Designing a minibinder against a Bacteroidota DUF7793 domain-containing protein

The site on this DUF7793 domain-containing protein poses a problem of mixed chemistry. Nonpolar side chains from helix, strand and loop lie among hydroxyl groups, an asparagine and lysines, so a binder must cover greasy surface without stranding polar groups. All structures and outcomes here are computational predictions, untested by experiment.

Target sequence: MRKIELRAFTTWVGDNEICYTVVKPNAVVELTDAMENTSAVKELSEGKVYPMLVNLKEIKSITKEARDHFAMQNRTPGVNAMALLIKSPSSTIIGNFFLGLHKSSVPAKLFTNEEKAITWLKQFHKK

Starting binder: QKFDFSKFKKFSSSIVFFLIAYAELIVSDIIDDNEEKLTEEQLDKAVDILEPVLKDLKKNDPELKNYSIDELKKAFRELLKYLYNN

Computed backbone of the complex, before any changes:
């Protein structure tokens, strides 16, 4: 299994055919980080399409430009759904993130439970 | 039963989208029974969980500046009843 280590993320495709992006503790995610993640997902996907689990539990903040980059799905090739994993329902950082994603061309959903997120993502394996 | 669109017309689509997504998150986190309607206590709890998120968003997001916290709380409670108590 190959993992790509970036400044703000660790990204890989798991044996369960889910693309994982885990935000590093206390990261401030900026536009260049978002662009690096898009490139890493494109490289790891190898022309295939995977649902993605984005683990945001330890994020500090995300800039508007980075958020807007992720909302433009044509910039995240190889992804057909996004599960956003947050620390708790009262996490305020994710509300702003999700408001920016409402125009996403792929399904996006919030979770506090990783197993529920994976279960939801698996329905997108059978395209 | 049809969605009562008139109750939500004054809110932007992004706010309605957020409220729906957050309703799904909170209900999934609080309630595991998919055959039960939300009790008044559960509705109150869900609104209480959202309130600090709304207060923080209102400080930082121009789209929410035009809505009172009470308006948003009432809208969310109505949305929960519409989605889960039909």
């Amino acid at each position: 299994m190959r993992k790509i280590e970036l400044r703000a993320f660790t990204t890989w495709v798991g044996d369960n055919e889910i693309c994982y992006t885990v935000v590093k503790p206390n990261a401030v995610v900026e536009l260049t980080d978002a662009m690096e993640n898009t490139s890493a997902v494109k490289e790891l996907s190898e022309g295939k399409v995977y649902p993605m689990l984005v683990n945001l539990k330890e994020i500090k903040s995300i800039t508007k430009e980075a958020r807007d980059h992720f909302a433009m799905q044509n910039r995240t090739p190889g992804v057909n759904a996004m599960a956003l994993l947050i620390k708790s329902p009262s996490s305020t950082i994710i509300g702003n993130f999700f408001l920016g994603l409402h125009k996403s061309s792929v399904p996006a959903k919030l979770f506090t439970n990783e197993e529920k997120a994976i279960t939801w993502l698996k329905q997108f394996h059978k395209k | 039963q049809k969605f009562d669109f008139s109750k939500f017309k004054k809110f932007s689509s992004s706010i309605v989208f957020f409220l729906i997504a957050y309703a799904e998150l909170i209900v999934s986190d609080i309630i595991d029974d998919n055959e039960e309607k939300l009790t008044e206590e559960q509705l109150d709890k869900a609104v209480d969980i959202l309130e600090p998120v709304l207060k923080d968003l209102k400080k930082n997001d121009p789209e929410l500046k035009n809505y009172s916290i009470d308006e948003l709380k009432k809208a969310f409670r109505e949305l929960l009843k519409y989605l889960y108590n039909n």

The 86-residue binder meets the site with its first and second helices. Each mutant is built on the best design so far, the incumbent, and compared with it.

1. According to the prediction, L25S decreases binding to the target. In the incumbent, Leu25 of the first helix rests against the target's Pro89, Leu110 and Phe111. The mutant cannot be placed reliably on the target, so its contacts are unknown, but a small, polar serine is probably a poor cover for this nonpolar patch.

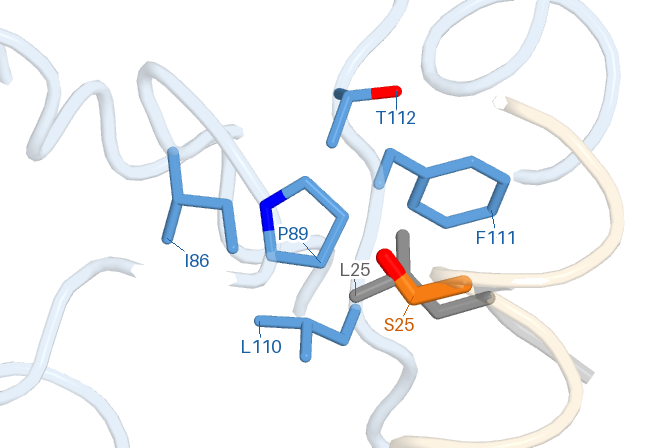
L25S near target Ile86, Pro89, Leu110, Phe111 and Thr112, with the old side chain gray, the new one orange and target residues blue. The close-ups each come from a single predicted structure, whose polar contacts are dashed; the discussion ignores those that don't recur across predictions.

2. With S14I, predicted binding holds about level. Ser14, in the first helix, touches the target's His102, and isoleucine reaches Leu99 as well. Binder Phe17 gains contact with target Leu101, but Phe18 leaves target Gly95 and Tyr22 loses its hydrogen bond to the target's Pro89 backbone. Gains and losses may cancel, and Ser14 stays.

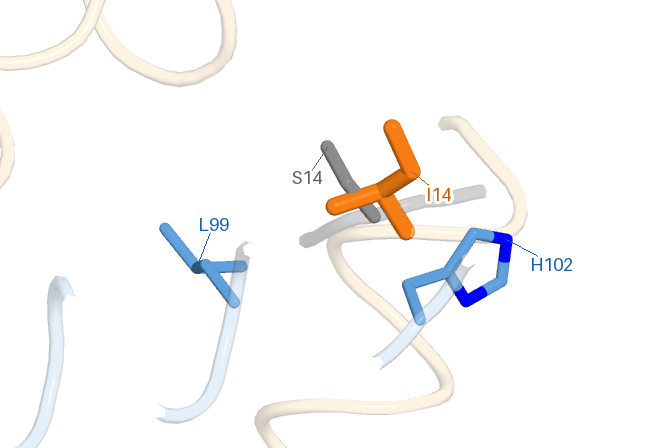
S14I beside target Leu99 and His102.

3. Carrying I15L, the binder is expected to attach about as firmly as before. Either isomer at this first-helix position only grazes the target's Leu99, so the altered branching presumably matters little. Ile15 is retained.

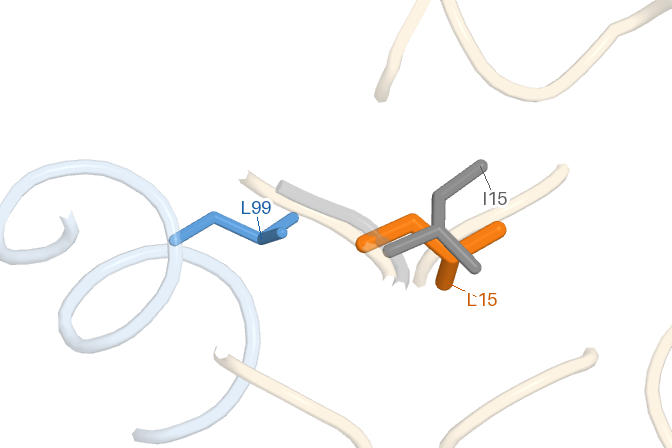
I15L beside target Leu99.

4. For D29E/D56N, computed binding improves on the incumbent. In the first helix, Glu29 preserves the aspartate's hydrogen bond to target Thr112 and, being longer, also lies against that residue and Pro89. In the second, Asn56 sits on target Thr92 as the aspartate did, without the charge. Binder Phe17 picks up target Leu101, while Tyr22 parts from target Pro89 and Ser28 loses its backbone hydrogen bond to target Lys116. Neither change is tested alone, so the credit cannot be divided, and both are carried forward.

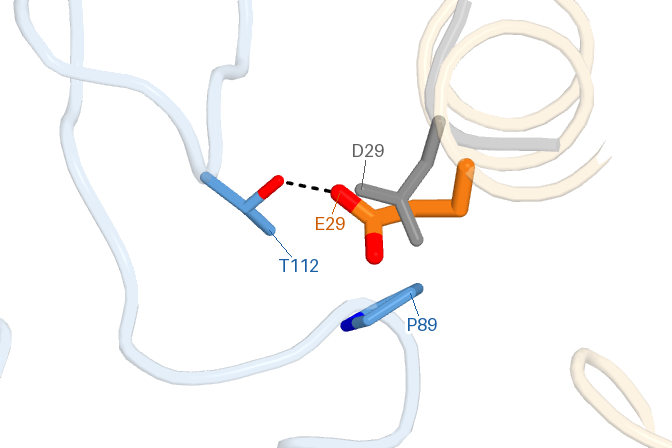
D29E beside target Pro89 and Thr112.

5. The predicted effect of I15E on binding is unfavorable. Glutamate, like isoleucine, merely brushes the target's Leu99, but the salt bridge between binder Glu24 and target Lys109 disappears. Since leucine is tolerated here, the position may need a nonpolar side chain to support the binder's own packing. Ile15 stays.

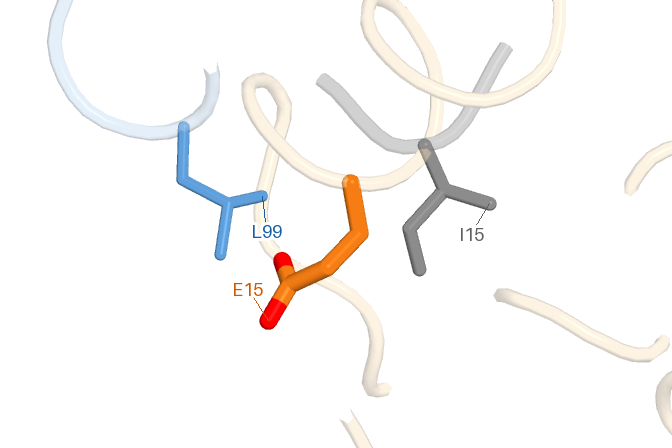
I15E beside target Leu99.

6. For modelled binding, S14K is beneficial. Ser14 by now touches both Leu99 and His102 of the target, and lysine has the same partners, so the contacts alone do not explain the gain. Its flexible chain may cover them while leaving the charge in water, an arrangement that the branched isoleucine tried earlier could not offer. Lys14 joins the incumbent.

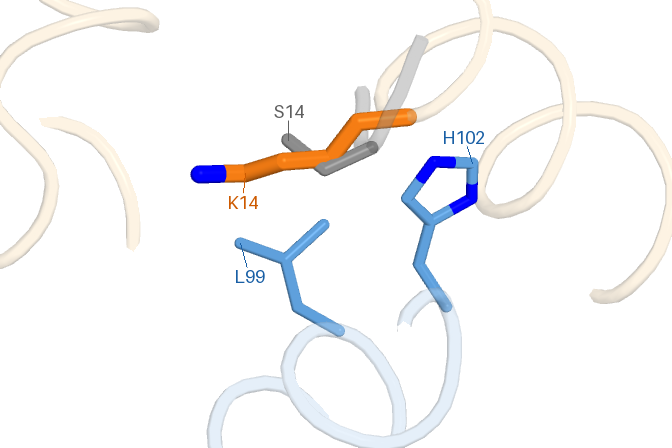
S14K beside target Leu99 and His102.

7. The prediction has D33E leaving binding essentially unaffected. This binder loop position lies at the fringe of the target's Lys116, and the longer acid engages it no more closely. Asp33 is kept.

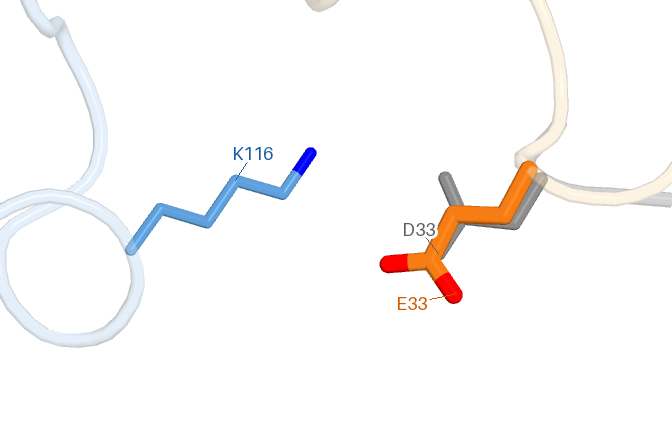
D33E beside target Lys116.

8. Under F17Y, computed binding is little changed. Phe17, in the first helix, lies against the target's Phe98, Leu101 and His102, and tyrosine does likewise. The ring apparently does the work, with the hydroxyl adding nothing evident. The incumbent stands.

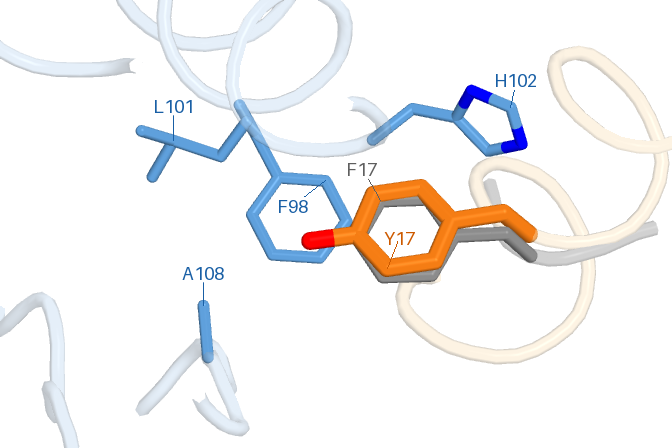
F17Y among target Phe98, Leu101, His102 and Ala108.

9. Carrying A21L/L25H, the binder is predicted to attach far less firmly. These residues lie a turn apart on the first helix, Ala21 against the target's Phe98 and Leu25 against Pro89, Leu110 and Phe111. The mutant has no dependable modelled placement. Leucine may crowd the alanine's space, or histidine may be too polar for its patch, but the effects cannot be separated. Both changes are dropped.

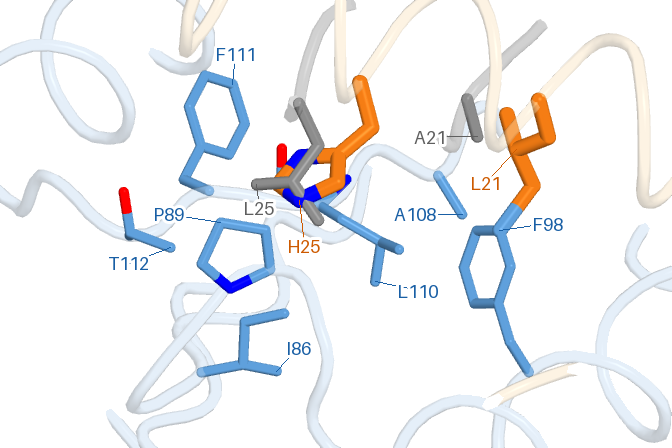
A21L/L25H among target Ile86, Pro89, Phe98, Ala108, Leu110, Phe111 and Thr112.

10. With A21Y, modelled binding falls far below the incumbent's. Tyrosine still touches the target's Phe98, but binder Phe17 loses that residue and Glu24 loses its salt bridge to target Lys109. Binder Tyr22 trades target Leu110 for Ile94 and Pro89, hydrogen bonding to the proline's backbone. The large ring seems to push the helix out of position where a methyl group fits, and Ala21 stays.

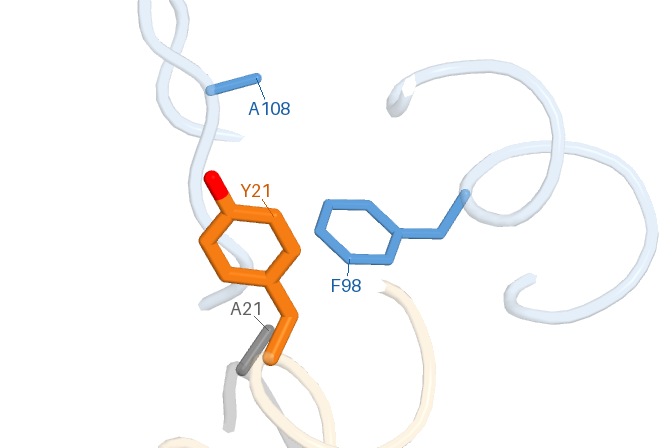
A21Y beside target Phe98 and Ala108.

11. The computed effect of F18Y on binding is strongly unfavorable. Phe18, in the first helix, rests on the target's Leu99, and tyrosine touches Gly95 too. That added contact does not explain the loss. One possibility is that the hydroxyl, harmless at position 17, is buried here without a hydrogen-bond partner. Phe18 is retained.

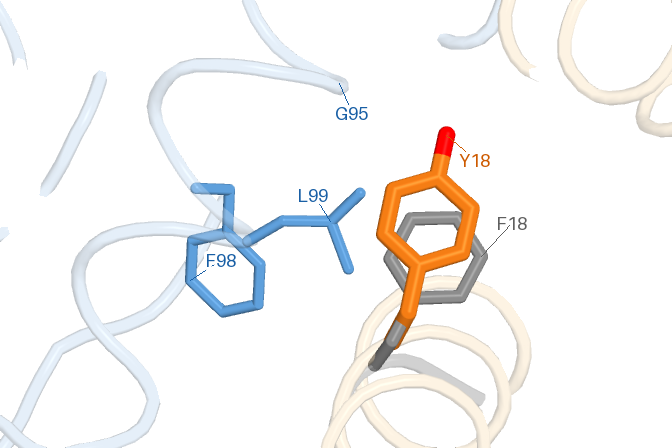
F18Y beside target Gly95, Phe98 and Leu99.

12. F17W proves beneficial for predicted binding. Tryptophan keeps the phenylalanine's contacts with target Phe98, Leu101 and His102, and the neighboring binder Phe18 now reaches Phe98 as well. Given that tyrosine made little difference, the broader ring surface is the likely advantage. Trp17 is carried forward.

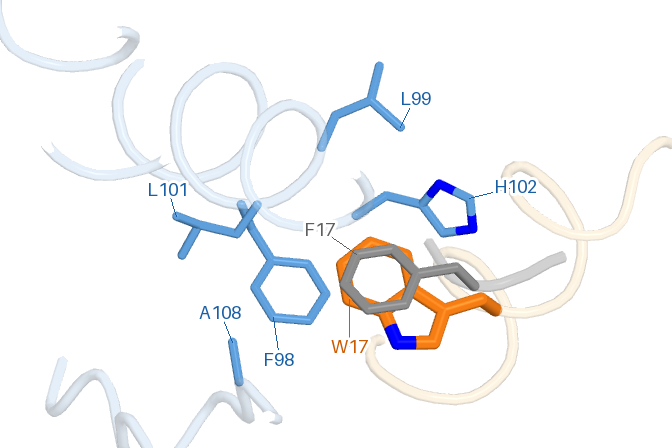
F17W among target Phe98, Leu99, Leu101, His102 and Ala108.

13. According to the modelling, S28D leaves binding about where it was. Ser28, in the first helix, only skims the target's Thr112 and Lys116, whereas aspartate lies against Lys116 and forms a salt bridge with it. Binder Glu29, however, loses its packing against Thr112. That loss, or the cost of taking charges out of water, may offset the new pairing. Ser28 stays.

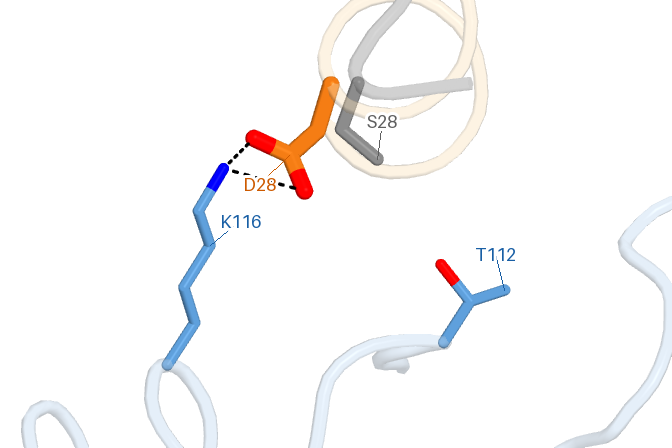
S28D beside target Thr112 and Lys116.

14. With W17L/P52L, predicted binding worsens sharply. Leu17 keeps target His102 but gives up Phe98 and Leu101. In the second helix, Pro52 grazes target Ser90 and Thr92, and Leu52 finds no consistent partner. Binder Phe18, Tyr22 and Leu25 lose target Gly95, Leu110 and Pro89, respectively. Meanwhile Tyr22 gains target Ile94 and a hydrogen bond to the Pro89 backbone, and binder Leu57 gains Gly95. Removing the aromatic ring is a plausible cause, though replacing the proline could also reshape the binder. Neither change is kept.

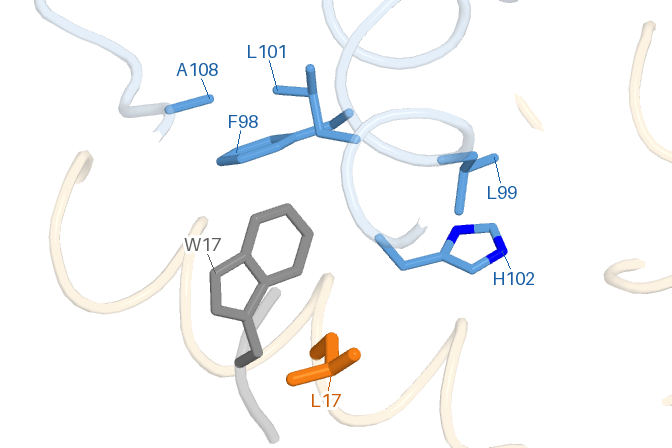
W17L among target Phe98, Leu99, Leu101, His102 and Ala108.

15. Carrying I49V, the binder is expected to attach with similar firmness. Ile49, in the second helix, covers the target's Pro89 and Ser90, while the shorter valine reaches only Pro89. The serine contact seems dispensable, but with no gain, Ile49 remains.

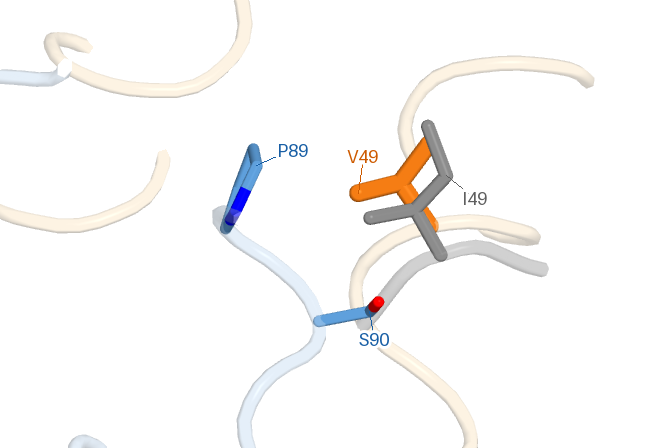
I49V beside target Pro89 and Ser90.

16. For Y22F/N56G, computed binding is weaker than the incumbent's. Tyr22, in the first helix, lies on target Leu110 and hydrogen bonds to the Gly95 backbone. Phenylalanine touches both but lacks the bond. Asn56 rests on target Thr92 and now hydrogen bonds to Asn96, whereas glycine scarcely reaches either and may loosen the second helix. Binder Leu57 gains target Gly95. Either lost hydrogen bond could contribute to the decline, and both changes are dropped.

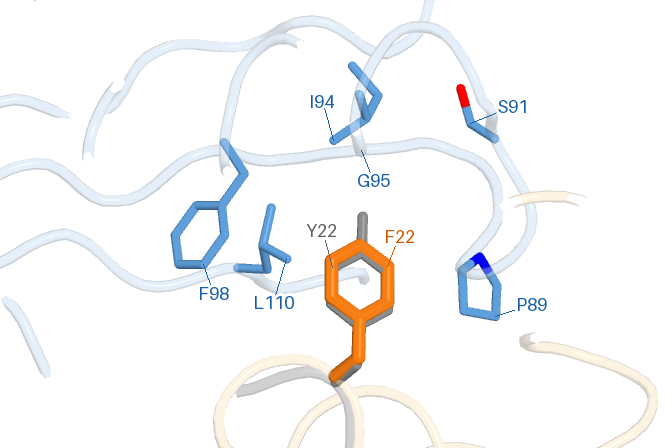
Y22F among target Pro89, Ser91, Ile94, Gly95, Phe98 and Leu110.

The best design overall carries S14K/F17W/D29E/D56N. It is predicted to bind far better than the starting design, and its interface is modelled with confidence.

Final binder: QKFDFSKFKKFSSKIVWFLIAYAELIVSEIIDDNEEKLTEEQLDKAVDILEPVLKNLKKNDPELKNYSIDELKKAFRELLKYLYNN

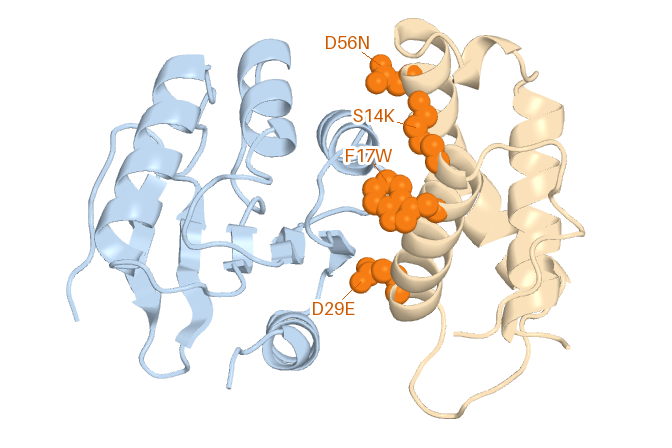
The whole final complex, with the target pale blue, the binder pale orange and side chains that differ from the start as orange spheres.

The predictions favor a first helix with a closely fitted nonpolar face. Against the target's Phe98, Leu99, Leu101 and His102, that means a broad aromatic at binder position 17, preferably tryptophan, with phenylalanine at 18, a small residue at 21 and lysine at 14. Binder Leu25 covers target Ile86, Pro89, Leu110 and Phe111. From the second helix, isoleucine or valine at 49 meets target Pro89, Val53 meets Ser90, and Leu57 meets Asn96 and Leu99.

The favored polar pairings join binder Tyr22 to the target's Gly95 backbone, Glu24 to Lys109, Glu29 to Thr112 and Asn56 to Asn96, although none is tested in isolation. Acidic changes near target Lys116 bring no predicted gain. The predictions argue against serine at binder position 25, a bulky ring at 21, a ring hydroxyl at 18 and an acid at 15. Less directly, they also argue against giving up the aromatic at 17 or the hydrogen-bonding side chains at 22 and 56.